# Editing an antibody Fv against a bacterial DUF4382 domain-containing protein

Target, DUF4382 domain-containing protein: MHLDFAVVSDYALVDQAGKISVLGIFQHIWVQQFPAMHPRLHLVLRLKGKRTEIGEHGVQIHLADEQGIEILGGSGQVSFAEPPAGVVDIEAAAILVFDVPFPHPGLYRFQITIDGEEKATVPITVSQVPAGGGGGGGREQQTPLN

Starting Fv, numbered sequentially along each chain: VH: EVQLQQSGPELVQPGASVKISCKTSGYTLTIYQMHWVKQSHGKSLEWIGGIYIGVSLTSYKQSFKDKATLTVDKSSSTAYMELNSLTSEDSAVYYCATTYMDYWGQGTLVTVSA VL: DILLTQSPAILSVSPGERVSFSCRASQSVYMLLHWFQQRINGSPRLLIEYASKLESGIPSRFSGSGSGTDFTLTINSVESEDIADYYCQQNMFFQVTFGSGTKLEIK

Predicted starting complex, target first:
């Protein structure tokens, strides 16, 4: 089992035809002050497997800062059902939505482990908007709740 | 408008299993999570677990890991919770709720008779 | 695990009084705390998201405040329809926790 890609985005969906759409892929967040949060952050994974990998697979997802301190973590199971006749490879889109706290500026990483093996790392840099009022109309991603 | 319709009340014997359904209408189940919540009579709400509907990714409260099994049927927009090895401690109302718990089912009463 | 401690267990007040419900988290949940109302024989109803954001259709007499570990739900002037149990809830990442609840009674 492997990942074709892993990204963070503003939005994602899988349509009726099984096609994935990912909107607003980013790796950098600007905030007014800390601690901050990003509501409804989409972690989008495209998983690929072989027919021999039908069944349950353990998944772990952890977010850590650059010092390795865990911000969030969780584990679960992903199940591949038997595919339709004639389908050789199995793929699935995993669209996970989190409210993510960012206690301080710096580099954060989502680490994705499947069946005990690290498969991807997705970086996010979080920075404070520069002070001084010279920031005329910057593209600022604010904490959504006051 | 999103609506969650749960299956009707269940009266079951100890040691049996029960499977509760939660059918959604009014939105696509492609990116949402379904939560399951237990409430014993006169008690607080207790989270059981959740399932990400698109890939059947599940997470359980540790105390329910061997008690509950969450599944989804995408073709019918229906989530399921199966409770096994029932005892009187499992008698409760069980709710399903969407990702942000802004929509709740009406609840399913499970009664385990001695 | 993040524990949510609600106090008091029971609030008994007269109509028109101001009441406050307390929720304390065992560790910071930032602003990721939500409030629910449950009337007798009803399903839980979301009142407030993210500590202070009032849900659509909820009367303006309800408000929320706090961040980090200490949170407050306030009803500015209690009405008889507000008789219910009130729960705080956090859902940081896959794990969800509810508080033990506070019952509101009207004298």
């Amino acid at each position: 089992m492997h990942l074709d890609f892993a990204v963070v985005s503003d939005y994602a969906l899988v349509d009726q035809a099984g096609k994935i759409s990912v909107l607003g892929i980013f790796q950098h967040i600007w905030v007014q002050q800390f601690p901050a949060m990003h509501p409804r952050l989409h972690l989008v994974l495209r998983l690929k497997g072989k027919r021999t990998e039908i069944g349950e697979h353990g998944v772990q997802i952890h977010l850590a800062d650059e010092q390795g301190i865990e911000i969030l973590g969780g584990s679960g199971q992903v199940s591949f059902a038997e595919p339709p006749a004639g389908v050789v490879d199995i793929e699935a889109a995993a669209i996970l939505v989190f409210d993510v706290p960012f206690p301080h500026p710096g580099l954060y990483r989502f680490q994705i482990t499947i069946d005990g093996e690290e498969k991807a790392t997705v970086p996010i840099t979080v920075s404070q908007v520069p002070a001084g009022g010279g920031g005329g109309g910057g593209r600022e991603q604010q904490t959504p709740l006051n | 408008e999103v609506q969650l319709q749960q299956s009707g009340p269940e009266l079951v014997q100890p040691g049996a299993s029960v499977k509760i359904s939660c059918k959604t209408s009014g939105y696509t189940l492609t990116i949402y999570q379904m939560h399951w919540v237990k409430q014993s009579h006169g008690k607080s709400l207790e989270w059981i677990g959740g399932i990400y509907i698109g890939v059947s990714l599940t997470s359980y409260k540790q105390s329910f890991k061997d008690k509950a099994t969450l599944t989804v049927d995408k073709s019918s927009s229906t989530a399921y919770m199966e409770l096994n090895s029932l005892t009187s401690e499992d008698s409760a109302v069980y709710y399903c709720a969407t990702t942000y718990m802004d929509y709740w089912g009406q609840g399913t009463l499970v009664t385990v008779s001695a | 695990d993040i524990l949510l401690t609600q106090s008091p267990a029971i609030l008994s007040v007269s109509p028109g009084e101001r009441v406050s419900f307390s929720c304390r988290a065992s560790q910071s949940v930032y602003m990721l705390l939500h409030w629910f109302q449950q009337r007798i024989n009803g399903s839980p109803r979301l009142l407030i998201e993210y500590a202070s954001k009032l849900e659509s259709g909820i009367p303006s007499r309800f408000s929320g405040s706090g961040s980090g570990t200490d949170f407050t739900l306030t009803i500015n002037s209690v009405e008889s329809e507000d008789i219910a149990d009130y729960y705080c809830q956090q859902n940081m990442f896959f794990q969800v926790t509810f508080g033990s609840g506070t019952k509101l009674e009207i004298k």

All structures and binding effects here are computed, not measured.

## Mutant 1

Entry for heavy-chain Ser56Tyr/Leu57Ser and light-chain Tyr50Asp: relative to the starting design, predicted binding deteriorates sharply. In CDR-H2, Leu57 covers target Gly76, Gln77, Val78 and Leu96, while Tyr50 in CDR-L2 hydrogen-bonds to target Asp99. The mutant cannot be placed reliably, so lost nonpolar cover and charge repulsion are only possible explanations.

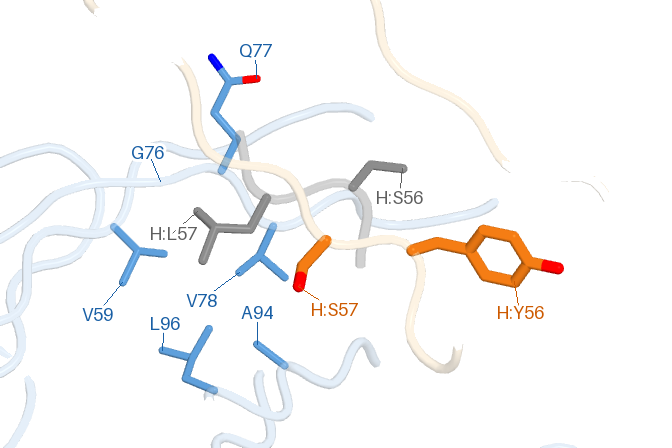
Heavy-chain Leu57Ser/Ser56Tyr near target Gln77, Val78 and Leu96, with old side chains gray, new ones orange and target residues blue. In every panel, a dashed line is a polar contact in that particular model; only those that persist from model to model count as bonds in the text.

## Mutant 2

Should the binder carry heavy-chain Val55Ile/Leu57His and light-chain Phe94Tyr, its predicted affinity falls steeply. His57 hydrogen-bonds to the backbone of target Gln77 but leaves Val78 and Leu96. Ile55 keeps only target Ala94 from valine's wider patch, and Tyr94 leaves target Phe98. The polar bond probably cannot repay the lost packing.

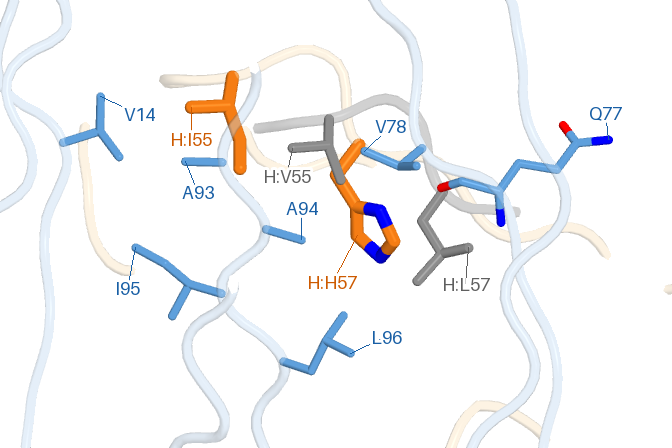
Heavy-chain Leu57His/Val55Ile near target Gln77, Val78 and Ala94.

## Mutant 3

Heavy-chain Leu57Phe and light-chain Leu32Phe are predicted to leave binding about unchanged. Phe57 keeps leucine's contacts and adds target Val59, while Phe32 in CDR-L1 extends to target Val100 and Pro101. Both rings fit, without clear benefit, and the starting design remains the incumbent.

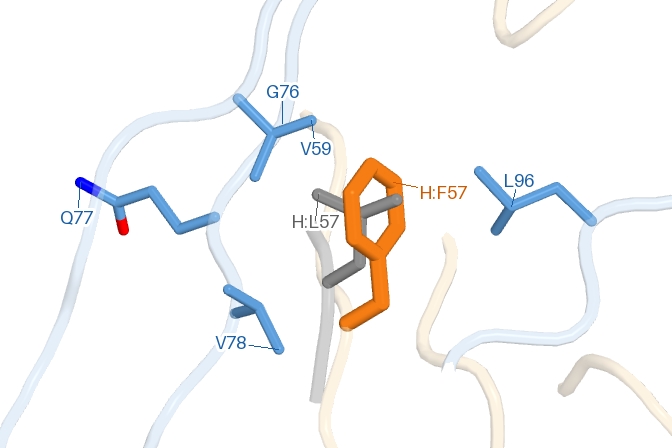
Heavy-chain Leu57Phe beside target Val59, Val78 and Leu96.

## Mutant 4

Adding heavy-chain Thr58Arg and light-chain Tyr50Glu should make modelled binding little different. Arg58 keeps the backbone hydrogen bond to target Gln77, adding a salt bridge to target Glu56 and a bond to Ser79. Glu50 replaces tyrosine's hydrogen bond to target Asp99 with a like charge. Gain and loss may cancel.

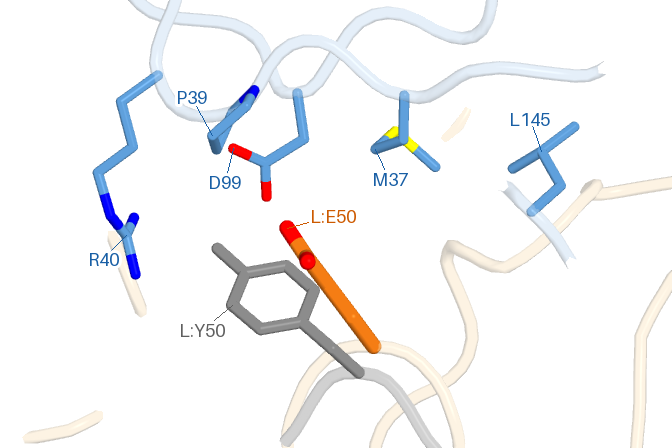
Light-chain Tyr50Glu near target Met37, Arg40 and Asp99.

## Mutant 5

Entry for light-chain Leu32Gln/Phe93Ile/Phe94Tyr: against the incumbent, predicted binding deteriorates. Gln32 gains a hydrogen bond to target Asp99. In CDR-L3, Ile93 loses target Ile61 and Gly74, while Tyr94 stays against Gly74 and Phe98. No single edit can be blamed.

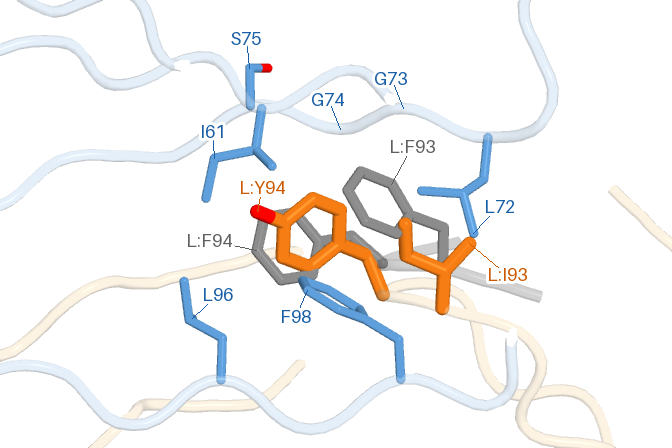
Light-chain Phe94Tyr/Phe93Ile near target Ile61, Gly74 and Phe98.

## Mutant 6

With heavy-chain Val55Ala/Leu57Phe and light-chain Leu32Ile, predicted affinity rises, and this becomes the incumbent. Ala55 largely withdraws from the target, while Phe57 reaches target Val59 and takes over Ala94. Ile32 trades target Met37 for Pro101. Since Phe57 brought no net gain in mutant 3, it may need the room that alanine leaves.

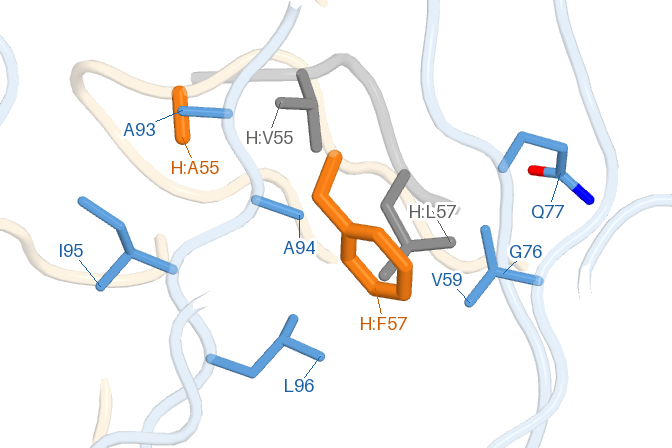
Heavy-chain Leu57Phe/Val55Ala near target Val59, Ala94 and Leu96.

## Mutant 7

Heavy-chain Ile31Trp and light-chain Tyr30Met/Phe94Asn are predicted to weaken binding. Trp31 in CDR-H1 loses isoleucine's contact with target Leu13, and Asn94 abandons target Gly74, Ser75, Leu96 and Phe98. Met30 retains target Pro101 and Pro103. A small amide probably suits the greasy patch at 94 poorly.

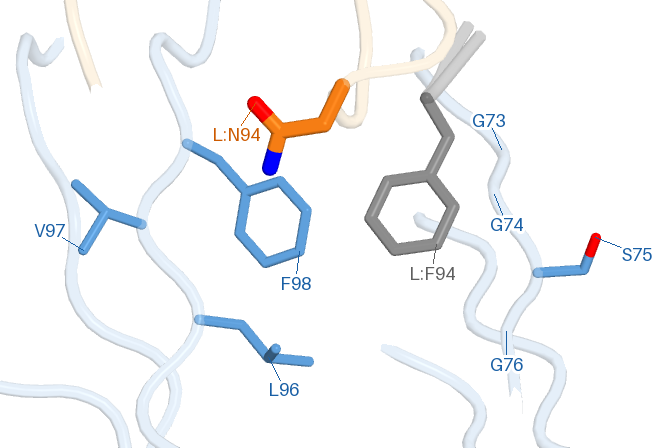
Light-chain Phe94Asn near target Gly74, Leu96 and Phe98.

## Mutant 8

Adding heavy-chain Tyr52Val and light-chain Met92Ile should leave computed binding much the same. Val52 only grazes target Leu96, where tyrosine rested, while Ile92 firms up a faint contact with target Pro101. The ring at 52 seems dispensable.

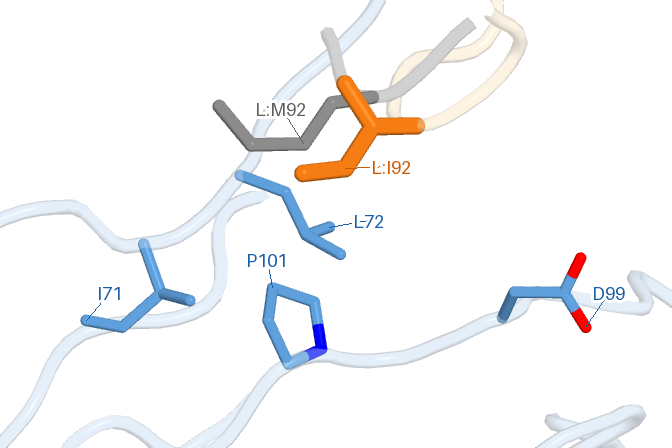
Light-chain Met92Ile near target Leu72 and Pro101.

## Mutant 9

Entry for heavy-chain Ile31Phe/Phe57Gln: predicted binding deteriorates greatly. Phe31 loses target Leu13. Gln57 hydrogen-bonds to the backbone of target Ile95 but keeps only Ala94 from the ring's footprint, and neighbouring heavy-chain Tyr52 and Ser59 lose their contacts too. A polar side chain seems unable to seat this loop.

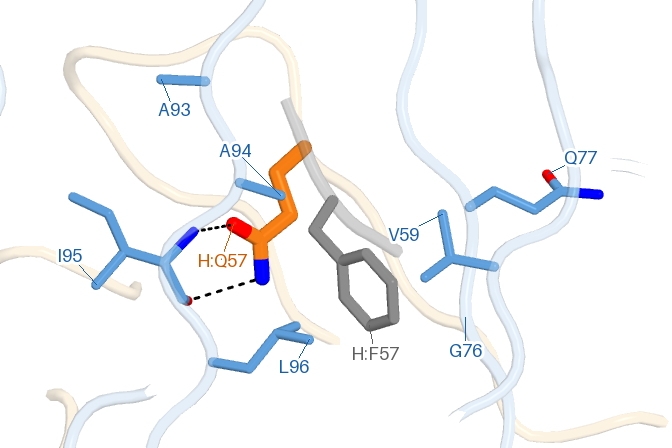
Heavy-chain Phe57Gln near target Val59, Ile95 and Leu96.

## Mutant 10

Should the binder carry heavy-chain Phe57Val and light-chain Tyr30Asp, its predicted affinity drops steeply. The mutant has no trustworthy placement. Valine may be too short to span target Val59 and Leu96, and aspartate offers little nonpolar surface to target Pro101 and Pro103.

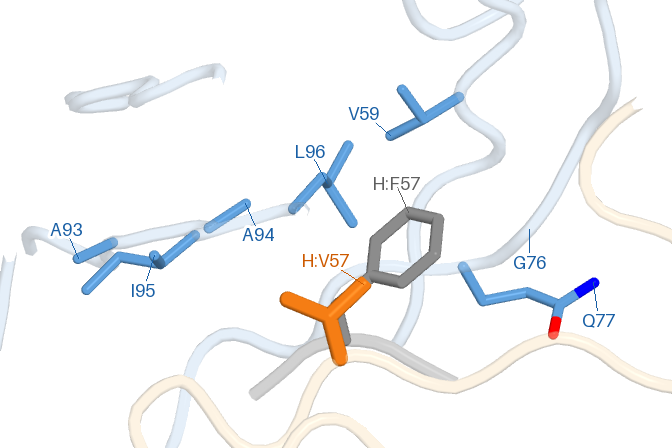
Heavy-chain Phe57Val, laid onto the incumbent's pose, near target Val59 and Leu96.

## Mutant 11

Heavy-chain Phe57Glu and light-chain Phe94Tyr are predicted to weaken binding severely. Tyr94 retains most of phenylalanine's contacts, whereas Glu57 holds only target Ala94. A carboxylate on this largely nonpolar patch is the likelier cause.

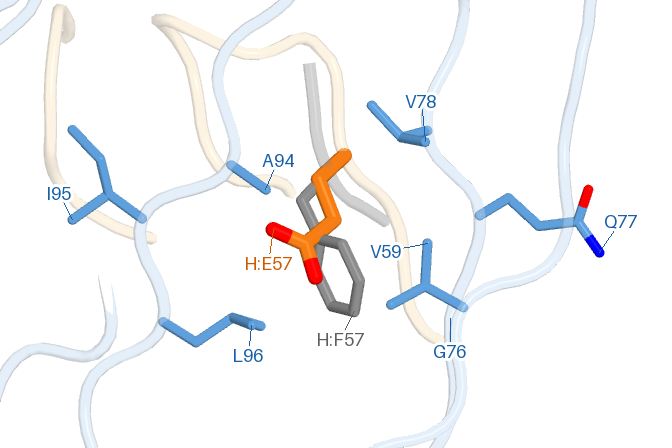
Heavy-chain Phe57Glu near target Val59, Ala94 and Leu96.

## Mutant 12

Adding heavy-chain Ile31Gly/Gly54Phe and light-chain Met92Leu should make little difference to predicted binding. Gly31 gives up target Leu13, Phe54 settles against target Val14, and Leu92 engages target Leu72 and Pro101, which methionine only brushed. New nonpolar contacts may offset the lost one.

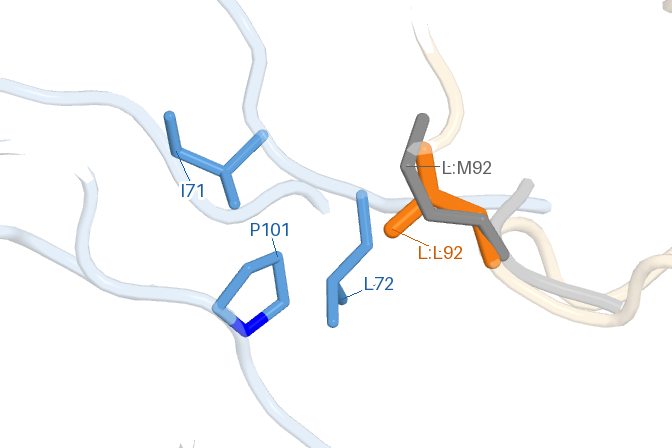
Light-chain Met92Leu near target Ile71, Leu72 and Pro101.

## Mutant 13

Entry for heavy-chain Ser56Ile and light-chain Tyr30Phe: predicted binding stays about level. Ile56 keeps the backbone bond to target Ser79 and adds packing against Ala92, Ala93 and Ala94, though the pose shifts. Phe30 still meets the target's prolines, suggesting the hydroxyl matters little.

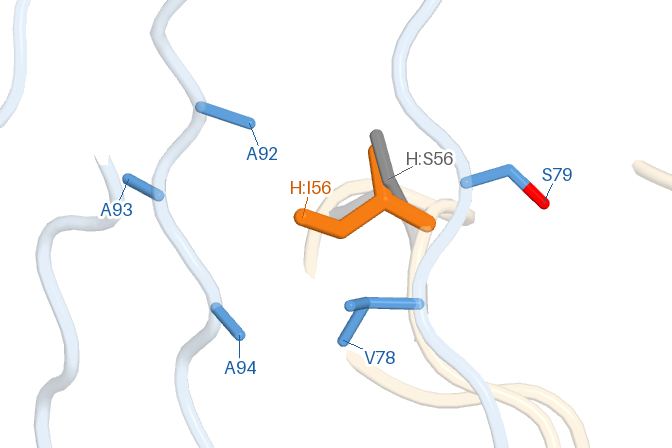
Heavy-chain Ser56Ile near target Ser79, Ala92 and Ala94.

## Mutant 14

With heavy-chain Tyr52Asn/Ser56Gly, predicted affinity holds roughly steady. Asn52 exchanges target Leu96 for contact with Ala94 and a hydrogen bond to the Ile95 backbone. Gly56 loses the backbone bond to target Ser79. Both positions appear tolerant.

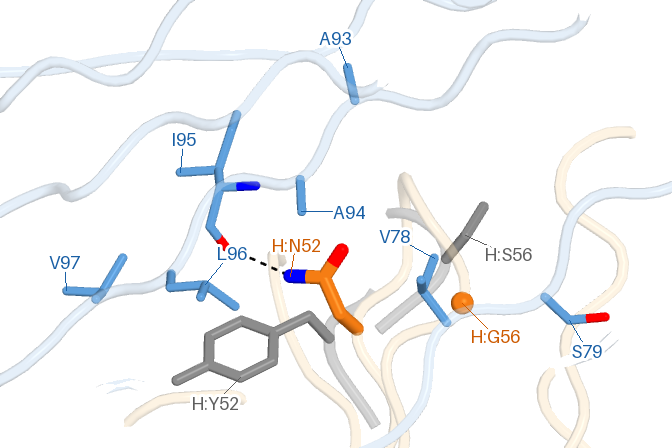
Heavy-chain Tyr52Asn/Ser56Gly near target Ser79, Ala94 and Ile95.

## Mutant 15

Light-chain Phe93Gly/Phe94Leu is predicted to strengthen binding, and becomes the incumbent. By this stage Phe93 only skims the target, so its ring is little loss. Leu94 keeps target Gly74, Ser75 and Phe98, trades Leu96 for Ile61, and forms a backbone-to-backbone hydrogen bond with Gly73. Glycine's flexibility may let CDR-L3 pair with that strand.

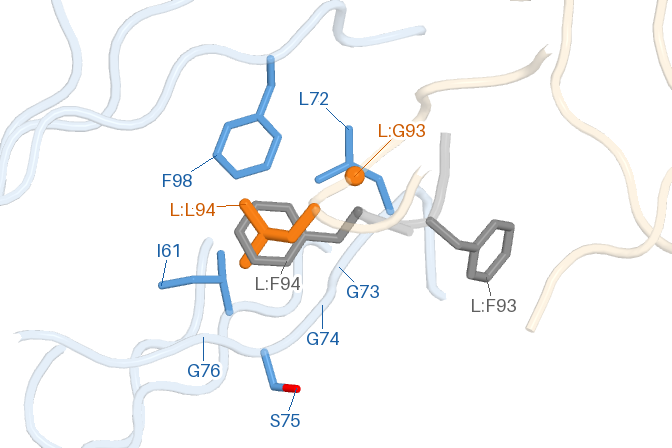
Light-chain Phe94Leu/Phe93Gly near target Ile61, Gly73 and Phe98.

## Mutant 16

Adding heavy-chain Thr58Asn and light-chain Gly93Leu should make modelled binding weaker. Asn58 preserves the backbone bond to target Gln77. Leu93 gains packing against target Leu72 and Gly73, but light-chain Leu94 loses its bond to Gly73, suggesting that bulk at 93 obstructs the pairing.

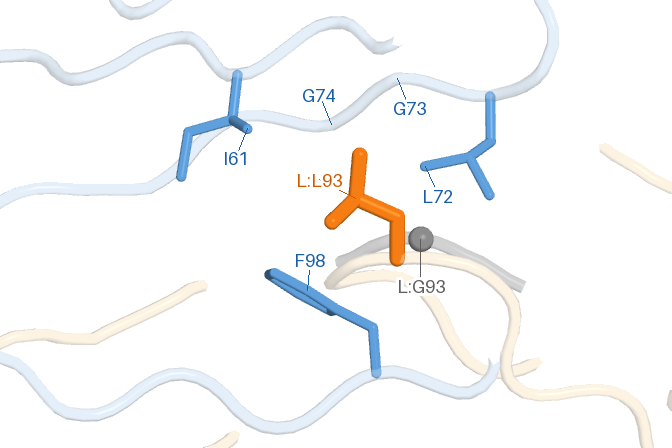
Light-chain Gly93Leu near target Leu72, Gly73 and Phe98.

## Mutant 17

Entry for heavy-chain Thr28Asp and light-chain Met92Leu: predicted binding improves, and both are kept. Leu92 adds target Leu72 to the Pro101 contact. Neither residue at 28 holds the target, yet heavy-chain Thr30 gains a backbone bond to target Val14, and heavy-chain Ile53 meets target Leu13 and Ile95. Asp28 may act indirectly, but neither edit is isolated.

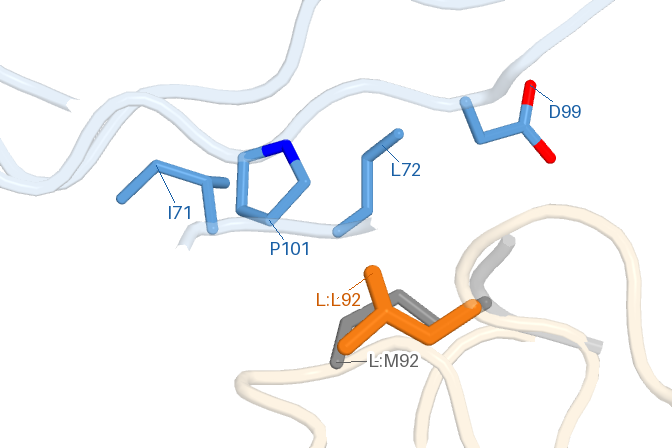
Light-chain Met92Leu beside target Leu72 and Pro101.

## The resulting design

Mutant 17 is the best overall, with a confidently modelled interface and far stronger predicted binding than the start. It carries heavy-chain Thr28Asp/Val55Ala/Leu57Phe and light-chain Leu32Ile/Met92Leu/Phe93Gly/Phe94Leu.

Final Fv: VH: EVQLQQSGPELVQPGASVKISCKTSGYDLTIYQMHWVKQSHGKSLEWIGGIYIGASFTSYKQSFKDKATLTVDKSSSTAYMELNSLTSEDSAVYYCATTYMDYWGQGTLVTVSA VL: DILLTQSPAILSVSPGERVSFSCRASQSVYMILHWFQQRINGSPRLLIEYASKLESGIPSRFSGSGSGTDFTLTINSVESEDIADYYCQQNLGLQVTFGSGTKLEIK

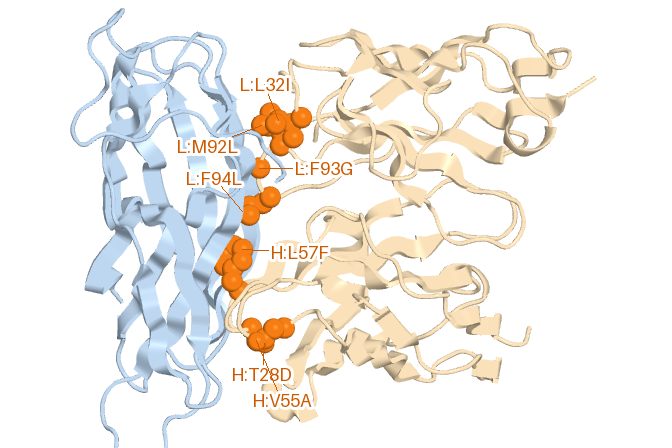
The final complex, with the target pale blue, the binder pale orange and side chains that differ from the start as orange spheres.

## What this target wants

The predictions favor a large hydrophobic residue at heavy-chain 57, covering target Val59, Val78, Ala94 and Leu96, with phenylalanine beside Ala55 the best combination tried. Every mutant with a polar, charged or short residue at 57 fares far worse, although each carries other edits.

They also favor backbone pairing with the target's strands: heavy-chain 30 with Val14, 56 with Ser79 and 58 with Gln77, and light-chain 94 with Gly73. In the light chain, the preferred combination is flexible Gly93 between Leu92, against target Leu72 and Pro101, and Leu94, against target Phe98. Light-chain 30 suits an aromatic ring over the target's prolines, and light-chain Tyr50 and heavy-chain Tyr100 supply hydrogen bonds to target Asp99. Heavy-chain 52 and 56 tolerate varied side chains.

The predictions argue against bulky aromatics at heavy-chain 31, tyrosine or asparagine at light-chain 94, restoring bulk at light-chain 93, and trading the nonpolar cover at heavy-chain 57 for a hydrogen bond.